# Editing a nanobody against the bS18 alanine N-acetyltransferase

The target was the [ribosomal protein bS18]-alanine N-acetyltransferase from Eubacteriales, possibly one domain of it: MPLIRPMCLEDLTEITYWEPILFGLSAWSREDYEQEMTENPFSHYFIAEVDGRIAGYLGVYLAYEHAEILTLATIPDYQRQGIARSLLHHAFDLARQAGCQVMSLEVRQSNQRAIALYQSEGFARVAVRKNYYADHEHADLMIKEMRENG

The starting binder was this nanobody: QVQLQESGGGLVQAGGSLRLSCAASEHISALKAAGWFRQAPGKEREFVAAIKLRNDYTYYADSVKGRFTISRDNAKRTQYLQMSSLKPEDTAVYYCAAGYARGLLDVPELYQYWGQGTQVTVSS

The predicted pose of the binder on its target:
């Protein structure tokens, strides 16, 4: 089970090494992360650790009744070990604590593994954003209702 | 505090065009979206158009697709709504907005900064 902790500026050297490998043209720069961590009052970033090593990372946006997954990544050596699901559950807990009613995300249509994960966790496709990415790939907009009835 | 000010509203004949402008009093590099909403008398505020500031992705309400274009000029800290083929149904007060909205661009609660509004009246 990973240890989940807040991201700090010292993490950015490793995270920005992985960004282009994991996200290609959609990669965030160090400056993007610094801006998010210092100037965006609604965003929150986390690290998943396994044996003291970074195994994955998460960005989540929380505002009013709405939450959004900003980024969700698993380092290649840690893939298929439940890291992304653990980070996603952490995001759900944060959204519930904040009183959010819905969570949204955007995902490349070609990323079938991520889409399957999100669907298994209660996200449903609600729209397509055509030519959303720099290489003109479409994005799926997916939404999860955060309410859980007893 | 960022202040937003709309201009360019007025009276126009059906089929005509207007360009609305929205100037920001300062630049905030962490803002993620700019948008336009409108409200006709007796109706709820409705989404018109939005632009994501990182990649210039634009999103439009179905009622305005193909007729309205949102754009921006970072150097002037200004966003624009070019309206063409105007219809009497477009008559409303138009509000510009900016904020940290990212995935849900048509939800007004996700925009933190709002202008005071400019009236657009389309005569038949």
């Amino acid at each position: 089970m990973p240890l989940i902790r807040p991201m700090c500026l010292e993490d950015l050297t490793e995270i920005t090494y992985w960004e282009p490998i994991l996200f290609g043209l959609s990669a965030w720069s160090r400056e993007d992360y610094e801006q998010e961590m210092t100037e965006n009052p609604f965003s929150h970033y986390f690290i998943a650790e396994v044996d003291g090593r970074i195994a994955g990372y998460l960005g989540v946006y929380l505002a009013y009744e709405h939450a959004e997954i900003l980024t969700l990544a698993t380092i290649p050596d840690y893939q298929r070990q439940g890291i992304a699901r653990s980070l996603l559950h952490h995001a759900f807990d944060l959204a519930r604590q904040a009183g959010c009613q819905v969570m949204s995300l955007e995902v490349r249509q070609s990323n079938q593994r991520a889409i399957a994960l999100y669907q298994s966790e209660g996200f449903a496709r609600v729209a397509v954003r055509k030519n959303y990415y720099a290489d003109h790939e479409h994005a799926d907009l997916m939404i999860k209702e955060m309410r859980e009835n007893g | 505090q960022v202040q937003l000010q709309e201009s360019g509203g007025g009276l126009v004949q059906a089929g005509g065009s207007l360009r609305l402008s929205c100037a920001a009093s300062e630049h905030i590099s962490a803002l993620k979206a700019a948008g336009w909403f409108r409200q006709a008398p007796g109706k709820e505020r409705e989404f018109v158009a939005a632009i994501k500031l990182r990649n210039d992705y634009t999103y439009y309400a179905d009622s305005v697709k193909g007729r309205f274009t949102i754009s921006r000029d970072n150097a002037k800290r200004t966003q624009y709504l070019q309206m063409s083929s105007l219809k009497p149904e477009d008559t409303a007060v138009y509000y510009c907005a900016a904020g940290y909205a990212r995935g849900l661009l048509d939800v007004p609660e996700l925009y933190q900064y709002w202008g005071q509004g400019t009236q657009v009246t389309v005569s038949s």

Let's look at the site, numbering each chain sequentially rather than by an antibody scheme. The target offered an acidic helix carrying Asp32, Glu36 and Glu39, strands carrying Tyr61, His66, Glu68 and Leu141, and loops bearing Phe42 and Tyr132. The binder's CDR1 met the helix, CDR2 reached the Tyr132 loop, and CDR3 lay across the strands.

All structures and effects on binding here were computed, and none was measured. Each round edited the best design so far, which we'll call the reference.

## Round 1: Q112R

Computed binding went down sharply with Q112R. The binder's Gln112, in CDR3, had rested against the target's Phe42. The arginine version could not be placed reliably, so we can only suspect that a longer, charged side chain fitted poorly there.

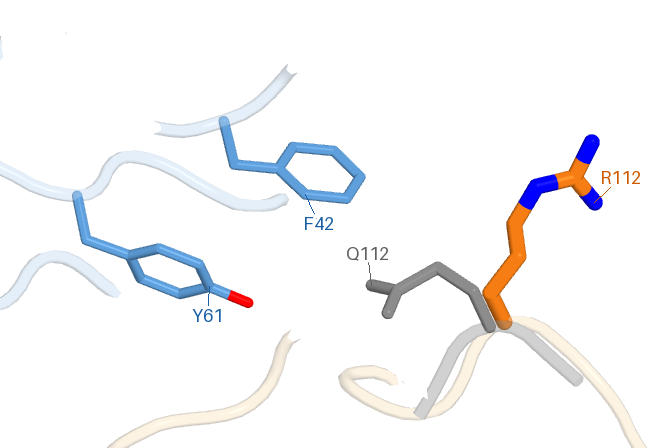
Q112R is shown near the target's Phe42 and Tyr61, with the old side chain gray, the new one orange and target residues blue. Throughout, dashed lines are the polar contacts of just the one model drawn; the description keeps to bonds found in a majority of the models.

## Round 2: A30D

A30D, in CDR1, lowered computed binding. Alanine had sat against the target's Glu39. Aspartate touched Gln35 instead and brought a negative charge close to the target's Glu36 and Glu39, making repulsion the likely cause. The binder's Tyr100 also lost touch with the target's Asn40.

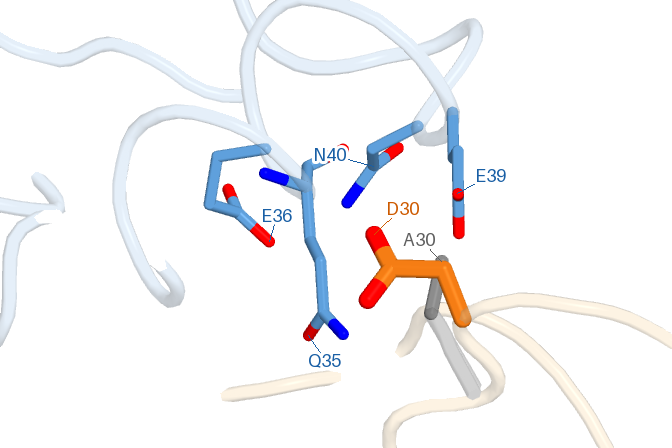
A30D is shown with the target's Gln35, Glu36, Glu39 and Asn40.

## Round 3: L104N

With L104N, computed binding fell a long way. This CDR3 leucine had nestled against the target's His66, Ser104 and Leu141. Asparagine gave no trustworthy pose, plausibly because a polar amide could not replace that hydrophobic packing.

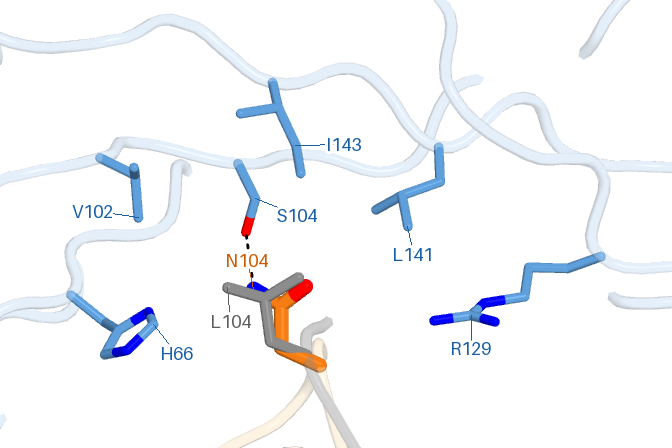
L104N is shown among target residues including His66, Ser104 and Leu141.

## Round 4: Y100F

Y100F left computed binding about level, and the tyrosine stayed. In CDR3 it had lain against the target's Asn40, Pro41 and Phe42. Phenylalanine kept those contacts and added packing and a backbone hydrogen bond with Tyr61, to no net benefit. The hydroxyl appeared dispensable.

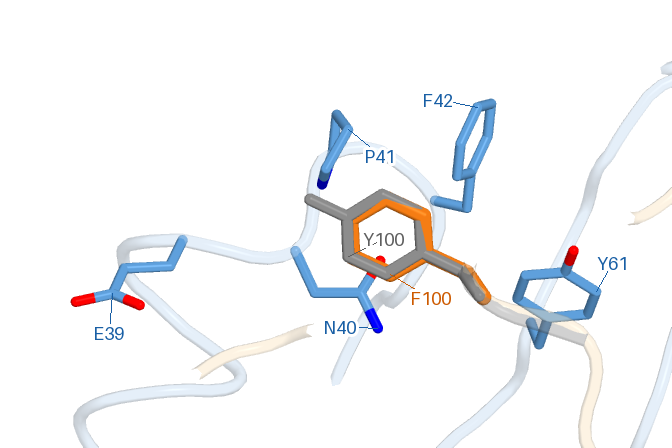
Y100F is shown with the target's Asn40, Pro41, Phe42 and Tyr61.

## Round 5: L110F

Computed binding went down for L110F, also in CDR3. Leucine had touched the target's His66, while phenylalanine reached Tyr61 and Ala63 as well. Those added contacts don't explain the drop, though the rigid ring may have been an awkward fit.

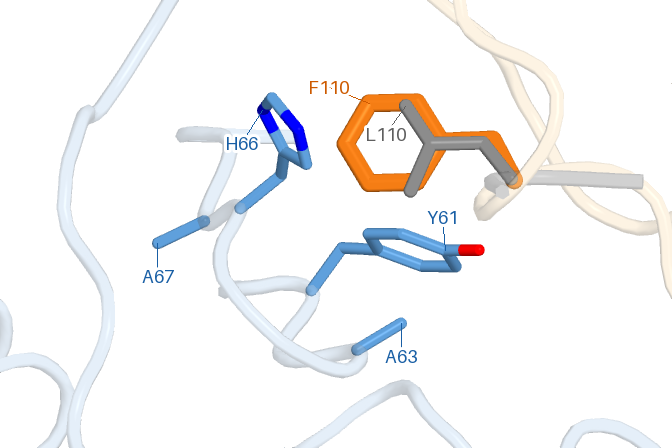
L110F is shown beside the target's Tyr61, Ala63 and His66.

## Round 6: Y100A

Y100A reduced computed binding and left the pose uncertain. A methyl group presumably could not cover the target's Asn40, Pro41 and Phe42 as either aromatic ring had.

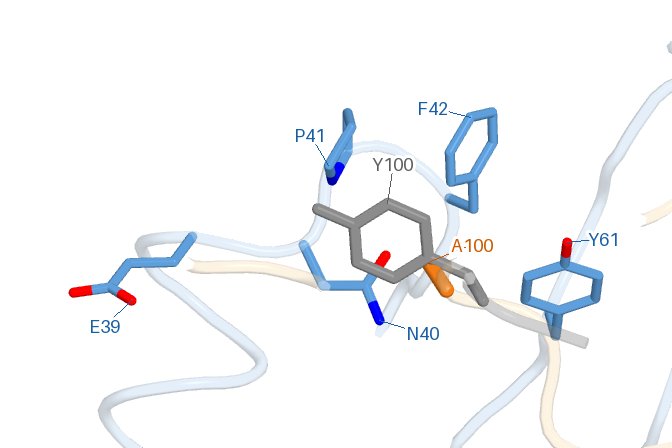
Y100A is shown near the target's Asn40, Pro41 and Phe42.

## Round 7: R54N

R54N made little difference to computed binding and was not kept. This CDR2 arginine had formed a salt bridge with the target's Asp32 and a hydrogen bond to the Ala27 backbone. Asparagine held no lasting contact, so those interactions apparently contributed little overall, perhaps because water competed for the same groups.

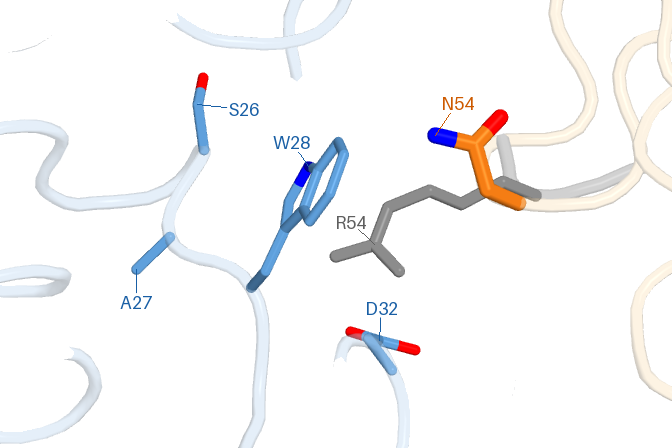
R54N is shown with the target's Ala27, Trp28 and Asp32.

## Round 8: Y100G

Y100G sent computed binding steeply down, with no dependable pose. Glycine left no side chain to meet the target's Asn40, Pro41 and Phe42, and its flexibility may also have loosened CDR3.

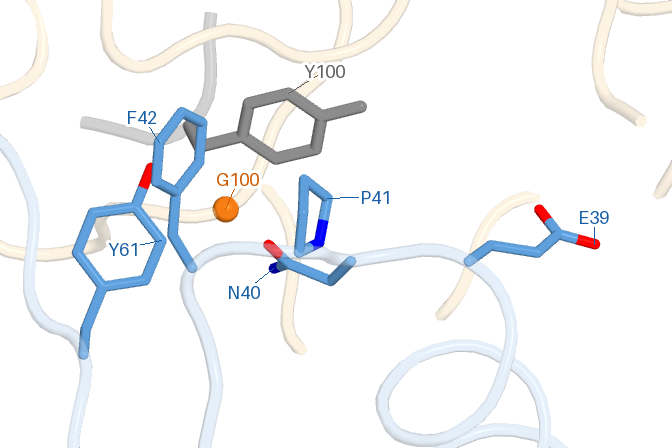
Y100G is shown beside the target's Asn40, Pro41 and Phe42.

## Round 9: Y57R

A large fall in computed binding followed Y57R. The CDR2 tyrosine had leaned on the target's Arg129 and Tyr132. The new pose was unresolved, but trading a ring for a positive charge beside Arg129 could have both removed packing and introduced repulsion.

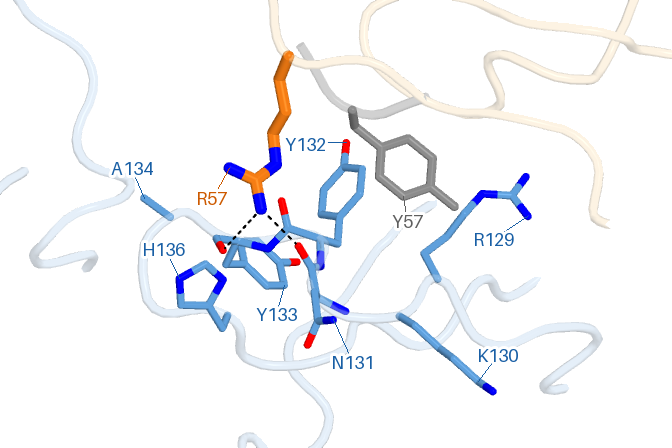
Y57R is shown near the target's Arg129, Lys130 and Tyr132.

## Round 10: R102Q

Computed binding went up with R102Q, which became the reference. In CDR3, arginine had touched the target's Trp28 and Leu70 and formed a salt bridge with Glu36. Glutamine showed only a backbone hydrogen bond to the target's Arg129. The contacts alone don't account for the gain; perhaps a smaller, neutral residue cost less to bury.

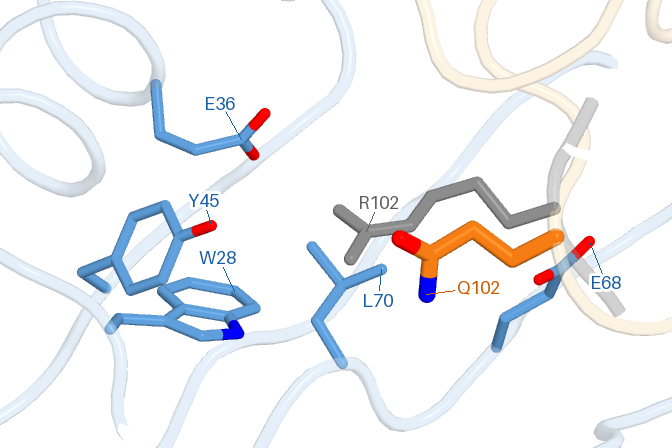
R102Q is shown with the target's Trp28, Glu36, Glu68 and Leu70.

## Round 11: G103T

G103T raised computed binding and joined R102Q in the reference. The CDR3 glycine had offered only backbone hydrogen bonds, to the target's Glu68 and Arg129. Threonine kept them, added hydrogen bonds to Glu68 and Ser104, and fitted against Glu68, Leu105, Glu106 and Leu141. Its hydroxyl and methyl seemed well matched to this partly polar, partly greasy space.

Elsewhere, the binder's Tyr57 gained a hydrogen bond to the target's Lys130 backbone, and the binder's Ala101 met the target's Tyr61. The binder's Gln102 and Leu105 lost their contacts with the target's Arg129.

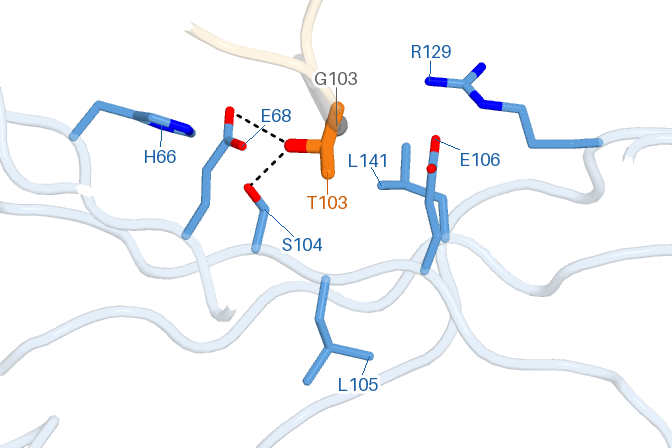
G103T is shown among the target's Glu68, Ser104, Leu105, Glu106, Arg129 and Leu141.

## Round 12: Y100N

For Y100N, computed binding dropped heavily. The tyrosine by now covered the target's Asn40, Pro41, Phe42 and Tyr61. Asparagine hydrogen-bonded to Asn40 and still touched Tyr61, but gave up Pro41 and Phe42. The binder's Tyr57, Ala101 and Gln102 lost contacts too, suggesting that the ring helped seat the wider interface.

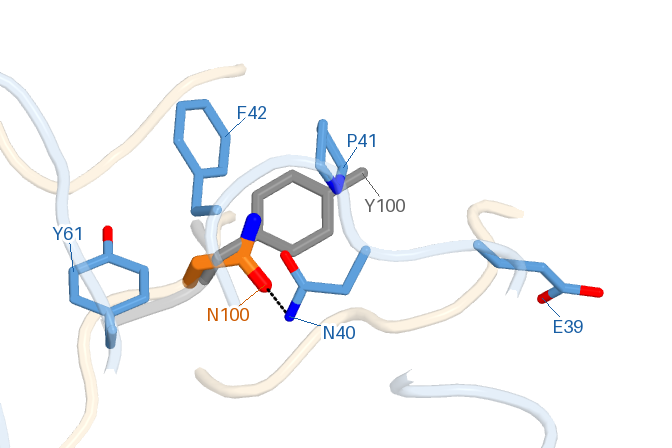
Y100N is shown with the target's Asn40, Pro41, Phe42 and Tyr61.

## Round 13: E109L

Computed binding held roughly steady with E109L, and the reference stood. Glutamate and leucine both rested on the target's Tyr64, so this CDR3 position seemed fairly indifferent to the loss of charge.

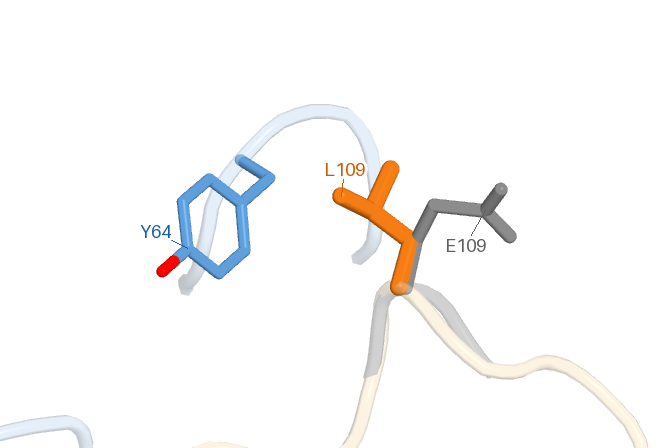
E109L is shown next to the target's Tyr64.

## Round 14: A101I

A101I moved computed binding up and was carried forward. The CDR3 alanine had touched the target's Tyr61; isoleucine kept that contact and reached Glu68, probably filling space that the methyl had left open. The binder's Gln112 also came to rest on the target's Tyr64.

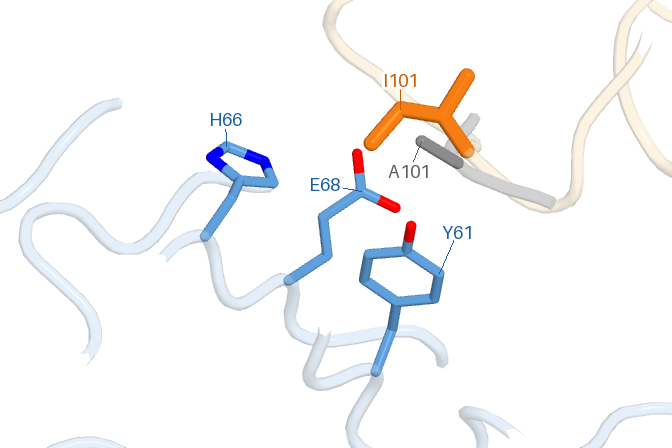
A101I is shown with the target's Tyr61, His66 and Glu68.

## Round 15: L104N

Tried on the updated reference, L104N again brought computed binding far down. This time we had contacts to inspect. Asparagine hydrogen-bonded to the target's Ser104 but lost leucine's packing on His66, Ser104 and Leu141. The binder's Ile101 also left the target's Glu68, and the binder's Thr103 lost its backbone bond to the target's Arg129. A new hydrogen bond seemed a poor exchange for hydrophobic packing.

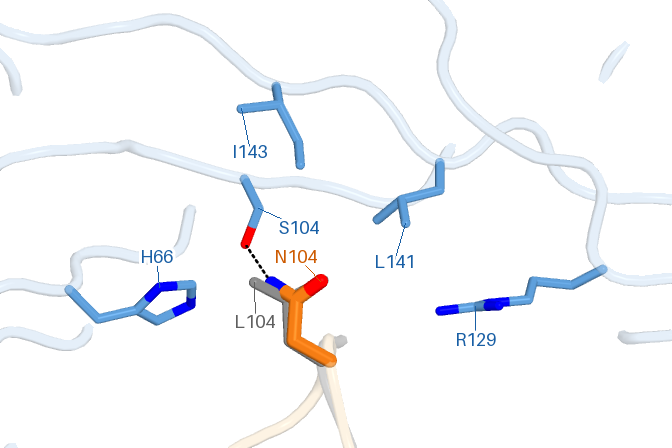
L104N is shown with the target's His66, Ser104, Arg129 and Leu141.

## What this target wants from a binder

The best design combined A101I+R102Q+G103T: QVQLQESGGGLVQAGGSLRLSCAASEHISALKAAGWFRQAPGKEREFVAAIKLRNDYTYYADSVKGRFTISRDNAKRTQYLQMSSLKPEDTAVYYCAAGYIQTLLDVPELYQYWGQGTQVTVSS

Its computed binding was far above the starting design's, and its interface was predicted with confidence.

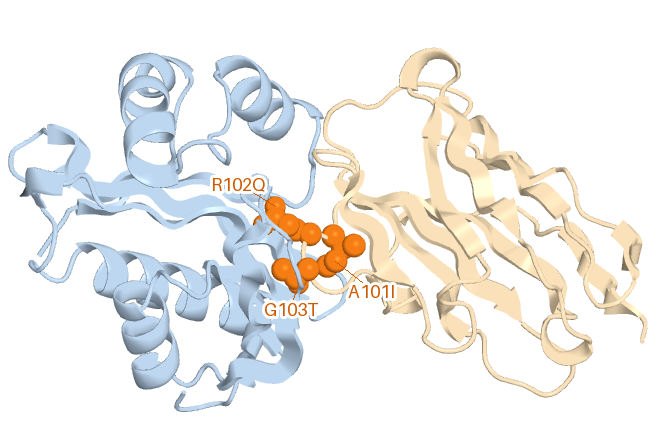
The final complex is shown with the target pale blue, the binder pale orange and the changed side chains as orange spheres.

So what did the predictions favor? Above all, a close fit along binder positions 100 to 104. They favored an aromatic ring at 100 over the target's Pro41 and Phe42, isoleucine at 101 against Tyr61, and glutamine over arginine at 102. At 103 they favored threonine, bonding to the target's Glu68 and Ser104, and at 104 leucine, against His66 and Leu141. In CDR2, they preferred tyrosine at 57 beside the target's Arg129 and Tyr132.

Binder positions 54 and 109 tolerated the edits tried. The binder's Lys32 and Lys52 formed salt bridges with the target's Glu36 and Glu106 but were never tested.

The predictions argued against an acid at binder position 30 facing the acidic helix, arginine at 57 or 112, phenylalanine at 110, small side chains at 100, and asparagine at 100 or 104.